Designing a nanobody against a MoaF-like protein from Brevibacillus

A glutamate stood out at this site on the MoaF-like domain-containing protein from Brevibacillus, sitting on a strand among histidines, isoleucines and aromatic residues. All structures and outcomes here were computed from predicted interfaces, not measured.

Target sequence: MHPDFQYVQYSHPLPIYAGRTFRYDYDDGNVFIIHFFDATHRHDEGIAGPHKGFNGYYTFNYVEIDPCVYFMYWLEEVYTVSQVADFNRMLVYTHYTYDEQGVRKSLFHSGTITELY

Starting nanobody: QVQLVESGGGLVQAGGSLRLSCAASGRTSDLGAVGWFRQAQGKEREFVATITLITGFTYYTNSVKGRFTISRDDATNTVYLQMNSLKPEDTAIYYCAALRYRPGRYVNTEDSYDYWGQGTQVTVSS

The two are predicted to dock like this:
């Protein structure tokens, strides 16, 4: 654990995404299905693009930075992920970093959100 | 601590159909996907189809798309592979496999799967 950094959790009411499922269509051809079990647990599944077939369950942190706009961040096996989900405009913005052959890499993609069910 | 039991294999003529079943038992609550792999004699085991258990999305290798359908019955913890329009090149031992949803992994990759059944022979005669 890194004790020198504190995050701020802004939201106190249950976030609007809890218990709901969404489709993220990214500008690079990636498509993910995200199911939010509750405020801090999600399942991410890649159904198109380079991550097709990916299936992961993650605990994440969030801050509601404006009503129905969430800054989300978490660790995956390879990636550190920072993401803004804007459920007013139905847009998603994702920055992730990873190490490749000793070099820190950084990528960004953004997309649209569609609710499923 | 998960057991997978395949059934439904056998001998069938080209153009025919078979349905394979995979019954899962034991500690199944954290399974993320159940799928099928096959191994023809003298070849490496290859991905056939998988269904993800949280969303129900299905994944197929190209050579079986349109002919094979994977489905599940949540009440019985059973996954089915319906194989239609069978060809002699579909002859193989078919293995049921399951993976947990932690850590995150790709459902079409053999190394992602933690649990394997014994296999069931499917033979398609010309």
């Amino acid at each position: 654990m890194h004790p020198d950094f504190q995050y701020v959790q802004y939201s106190h009411p249950l976030p609007i995404y809890a218990g709901r499922t969404f489709r993220y269509d990214y500008d690079d051809g990636n498509v993910f299905i995200i199911h939010f079990f509750d405020a801090t647990h999600r399942h991410d599944e890649g159904i198109a693009g380079p991550h097709k077939g990916f299936n992961g369950y993650y605990t994440f942190n969030y801050v509601e930075i404006d009503p129905c706009v969430y800054f989300m961040y978490w660790l995956e096996e390879v990636y550190t992920v920072s993401q803004v989900a804007d459920f007013n405009r139905m847009l998603v913005y994702t920055h992730y970093t990873y190490d490749e052959q000793g070099v820190r890499k950084s990528l960004f993609h953004s997309g649209t959100i569609t609710e499923l069910y | 601590q998960v057991q997978l039991v395949e059934s439904g294999g056998g001998l069938v003529q080209a153009g025919g159909s078979l349905r394979l079943s995979c019954a899962a038992s034991g500690r199944t609550s954290d399974l993320g996907a159940v799928g099928w792999f096959r191994q023809a004699q003298g070849k490496e085991r290859e991905f056939v189809a998988t269904i993800t258990l949280i969303t129900g999305f299905t994944y197929y290798t190209n050579s079986v798309k349109g002919r094979f359908t994977i489905s599940r019955d949540d009440a019985t913890n059973t996954v089915y592979l319906q194989m239609n329009s069978l060809k002699p090149e579909d002859t193989a031992i078919y293995y049921c496999a399951a993976l947990r949803y932690r850590p995150g992994r790709y459902v079409n990759t053999e190394d992602s799967y933690d649990y394997w059944g014994q296999g069931t022979q499917v033979t398609v005669s010309s």

Numbering is sequential along each chain, without an antibody scheme. The glutamate, target E45, hydrogen-bonded to T52, T55 and Y59 of the binder's CDR2, while CDR3 ran along the target strand from G53 to Y57. Every substitution was in the binder, and each design was compared with the reference, the best design up to that point.

For the starting binder, G104V with R105L in CDR3 was predicted to hinder binding severely. The old residues had made backbone hydrogen bonds to target E77 and N55, respectively. The variant had no reliable placement, so neither substitution could be singled out.

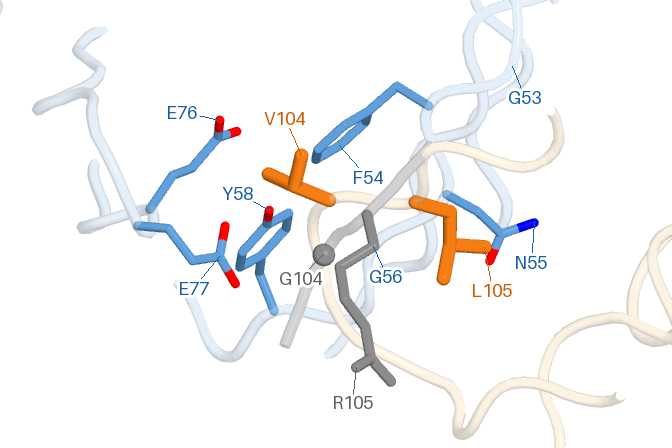
G104V and R105L overlaid on the earlier pose near target N55 and E77, with old side chains gray, new ones orange and target residues blue. These views use one predicted model apiece and draw its polar contacts as dashes; some don't hold up in repeat predictions, and the text doesn't count them.

Upon Y101L in CDR3, the modelled complex formed more readily. Leucine kept contact with target Y57 and also reached H43. The backbone bond to target Y57 passed to binder R102, and G104 bonded to target Y58, suggesting that the smaller side chain let the loop settle differently. This became the reference.

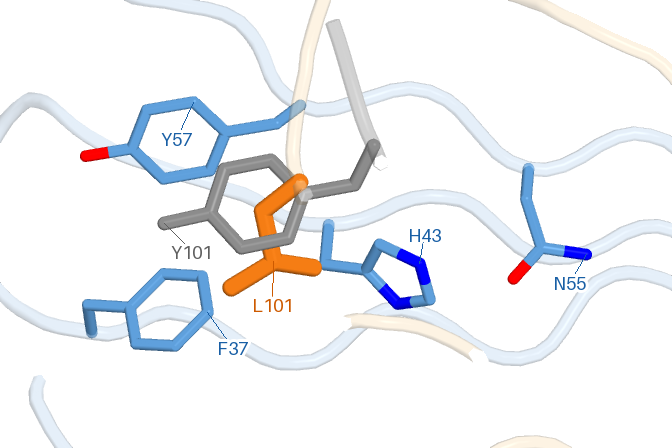
Y101L beside target H43 and Y57.

With Y59F and Y106E, the binder was expected to bind far less tightly. Their hydroxyls had bonded to target E45 and H51, respectively, and both rings had rested against G53. Losing either bond might have mattered, but no dependable structure emerged.

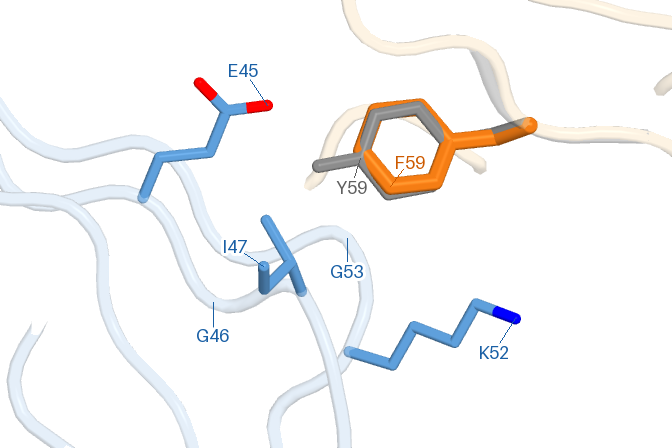
Y59F overlaid on the earlier pose near target E45, K52 and G53.

T52H with L101S was predicted to hinder binding greatly. Histidine brought bulk where threonine had bonded to target E45, and serine offered little to replace leucine's contact with target H43 and Y57. The binder's position was left uncertain.

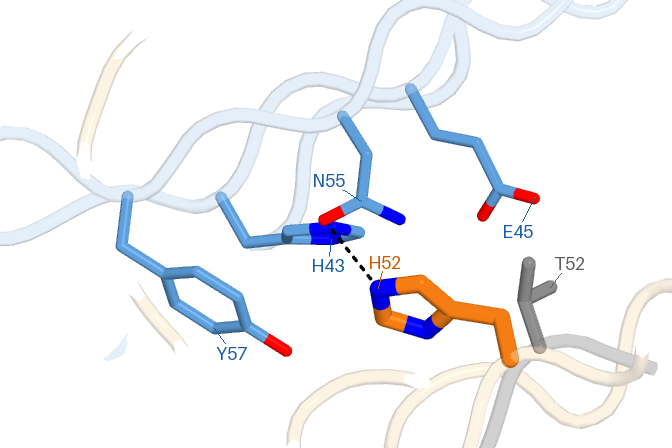
T52H near target H43, E45 and N55.

Upon Y59L and L101E, the computed complex formed much less readily. The pair removed a hydrogen-bond donor to target E45 and put a charge where leucine had met target Y57. Either could have been costly, though the model was too uncertain to tell.

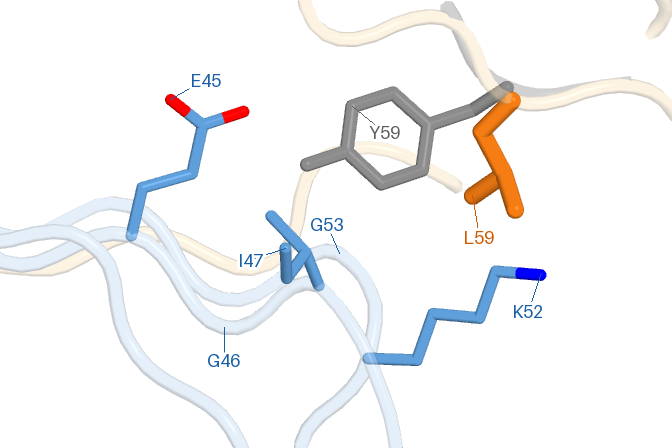
Y59L overlaid on the earlier pose near target E45, K52 and G53.

With R102W, R105S and V107S, expected binding was far weaker. These CDR3 positions had paired through their backbones with target Y57, N55 and G53, and R105 had formed a salt bridge with E77. Side chains can influence such pairing indirectly, but no trustworthy pose showed what changed.

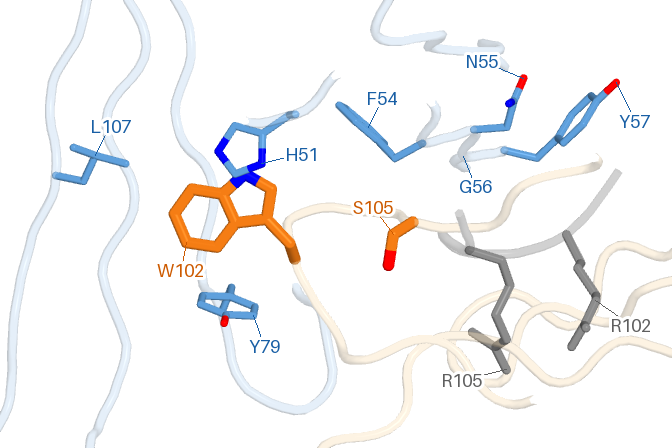
R105S and R102W near target F54, N55 and Y57.

I54H with L101S hindered predicted binding sharply. In CDR2, I54 had nestled against target H35, F37 and H43, and L101 had also touched H43. Making both more polar may have spoiled this ring-lined patch, although the variant could not be placed reliably.

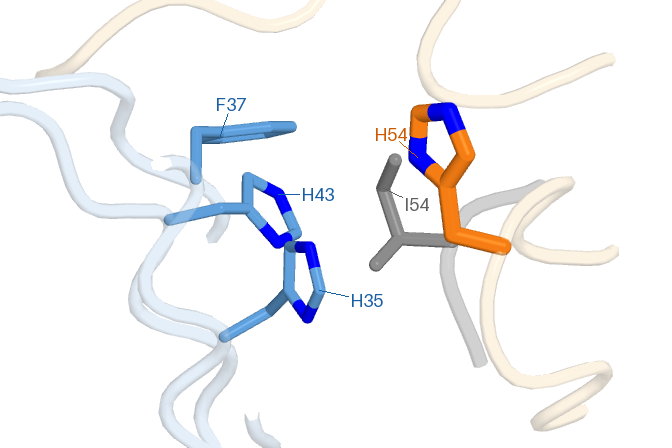
I54H overlaid on the earlier pose near target H35, F37 and H43.

Upon Y106F in CDR3, the modelled complex formed less readily. Phenylalanine still lay against target H51, G53 and F54, and added K52, but could not hydrogen-bond to H51. Since only the hydroxyl was removed, that bond was the likely loss.

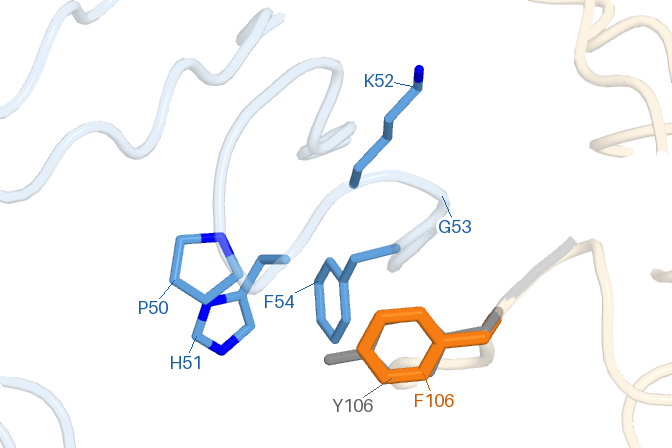
Y106F beside target H51, K52, G53 and F54.

With T52I in CDR2, the binder was expected to bind much less tightly. Isoleucine still touched target E45 but gave up the hydrogen bond. Covering a carboxylate with a nonpolar group is generally costly, which probably explained the drop.

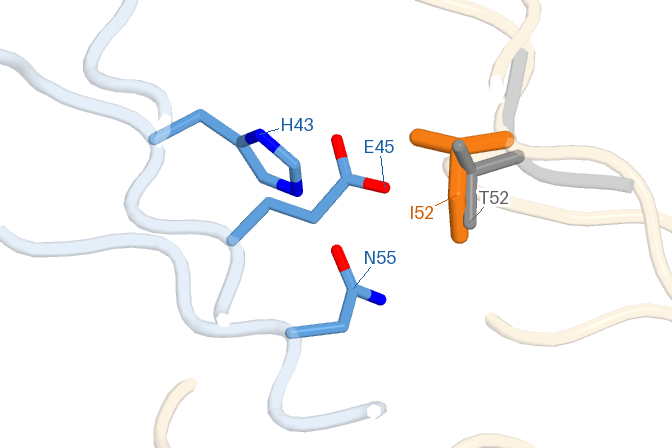
T52I beside target H43, E45 and N55.

F57Y with P103E was predicted to help binding. In CDR2, the new tyrosine kept contact with target I33 and I47 but lost E45. In CDR3, proline had only grazed the target, and glutamate now sat near the like-charged target E77. These contacts did not explain the gain, but both substitutions entered the reference.

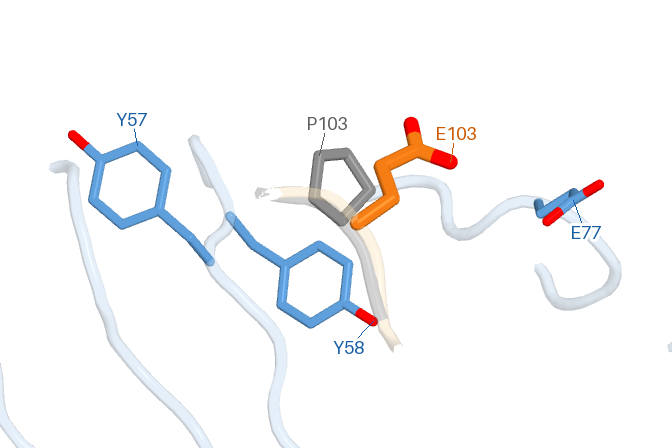
P103E near target Y57, Y58 and E77.

Upon Y57E and L101F, the computed complex formed less readily. Binder E57 still touched target I33 and I47 but brought a negative charge against E45, a plausible penalty. Phenylalanine met target H43 and N55 instead of Y57. Binder I54 also lost target H35, and Y59 lost its bond to the target G46 backbone.

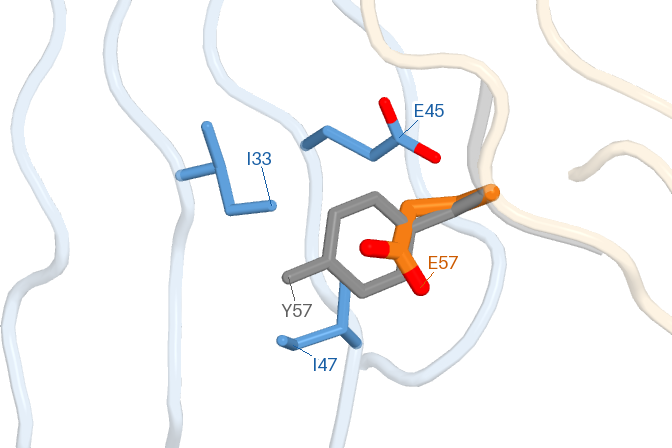
Binder Y57E beside target I33, E45 and I47.

With G32D, R102G and T109D, the binder was expected to bind more tightly. In CDR1, where glycine had made no lasting contact, aspartate hydrogen-bonded to target H43 and touched N55. G102 kept the backbone bond to target Y57, position 109 stayed clear, and E103 gained a bond to the target E77 backbone. The new bonds may have helped, though no substitution was isolated. All three were carried forward.

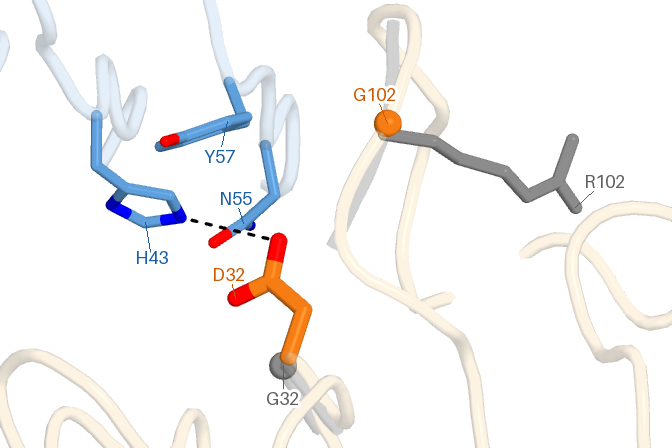
R102G and G32D near target H43, N55 and Y57.

Y57W with R105N was predicted to hinder binding heavily. The binder adopted another pose, with tryptophan against target F37, H43 and Y57 instead of I47. The backbone at position 105 paired with target Y57 instead of N55, suggesting that the loop had slipped along the strand.

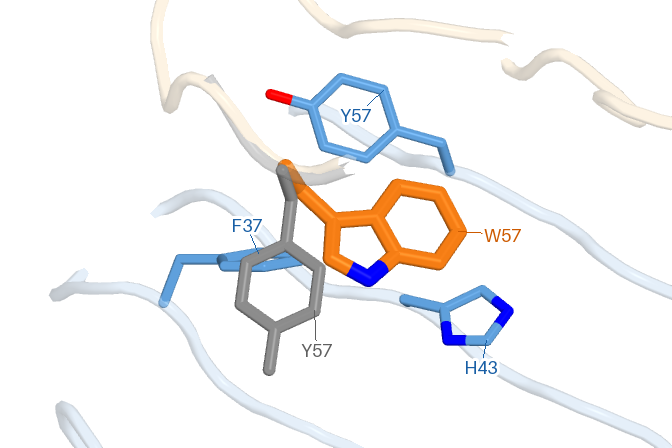
Y57W near target F37, H43 and Y57, with the old binder overlaid on the new pose.

Upon D32I, T52N and R105V, the modelled complex formed far less readily. I32 lost the bond to target H43, and N52 bonded to target N55 instead of E45. V105 kept its backbone pairing, so the lost polar bonds, including that of E103 to the target E77 backbone, seemed likelier causes.

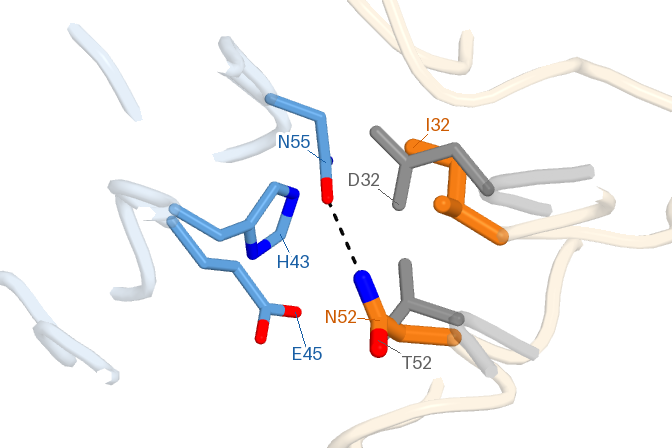
T52N and D32I near target H43, E45 and N55.

With R105K, the binder was expected to bind about as tightly. Lysine preserved both the positive charge and the backbone bond to target N55, so arginine itself seemed unnecessary. The reference was unchanged.

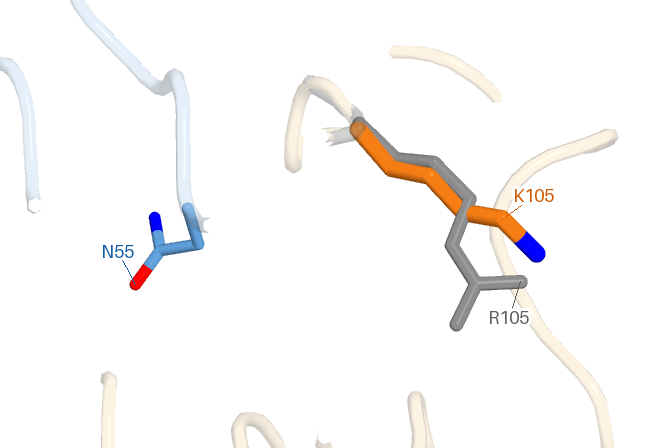
R105K beside target N55.

D32Y with Y59L hindered predicted binding considerably. Y32 traded the bond to target H43 for bonds to E45 and N55. L59 touched only target K52, giving up tyrosine's bonds to E45 and the G46 backbone. The new bonds apparently could not make up for those lost.

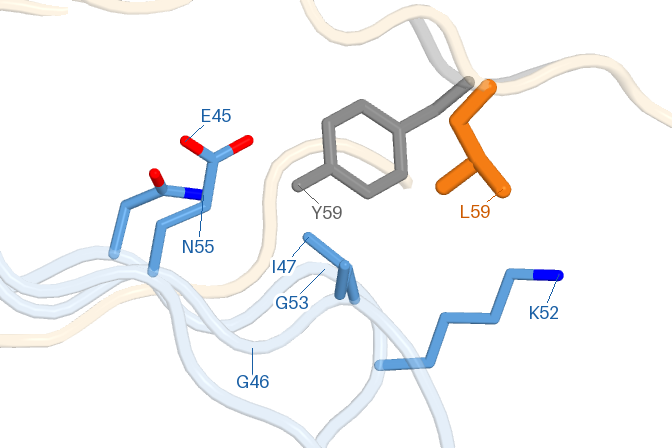
Y59L near target E45, G46 and K52.

Upon Y57H and Y106T, the computed complex formed much less readily. Binder H57 gained a bond to target E45, but T106 lost the bond to H51 and only brushed G53 and F54. Binder I54 also lost target H35 and F37. The missing tyrosine at 106 was a likely contributor, given Y106F.

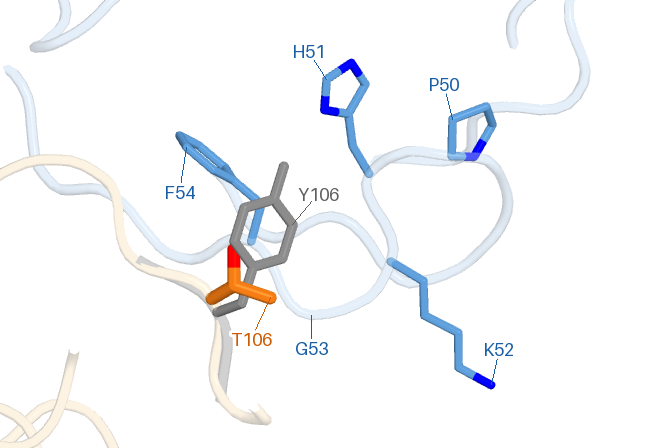
Y106T near target H51, G53 and F54.

The best design carried G32D, F57Y, Y101L, R102G, P103E and T109D. It was predicted to bind far better than the start, with a confidently modelled interface.

Final nanobody: QVQLVESGGGLVQAGGSLRLSCAASGRTSDLDAVGWFRQAQGKEREFVATITLITGYTYYTNSVKGRFTISRDDATNTVYLQMNSLKPEDTAIYYCAALRLGEGRYVNDEDSYDYWGQGTQVTVSS

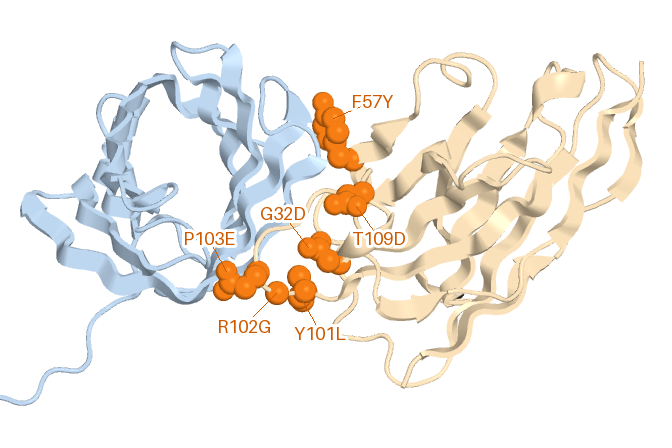
The final complex, with the target pale blue, the binder pale orange and side chains differing from the start as orange spheres.

Overall, the predictions favored hydroxyls around target E45, supplied by binder T52, T55 and Y59. The evidence was clearest for T52. Every design replacing Y59 fared badly, but always with another substitution, and T55 was never varied. Tyrosine was preferred at binder position 106, with its ring on target G53 and F54 and its hydroxyl at H51, and leucine beat tyrosine at 101, beside target Y57.

Less directly, the predictions favored isoleucine at binder position 54 against target H35, F37 and H43, tyrosine at 57 against target I47, and aspartate at 32 facing target H43. CDR3 gripped the target strand largely through its backbone, accepting glycine at 102 and lysine or arginine at 105. The changes to avoid were removing the hydroxyl at 52 or 106 and, more tentatively, placing an acid beside target E45 or a polar residue at binder position 101.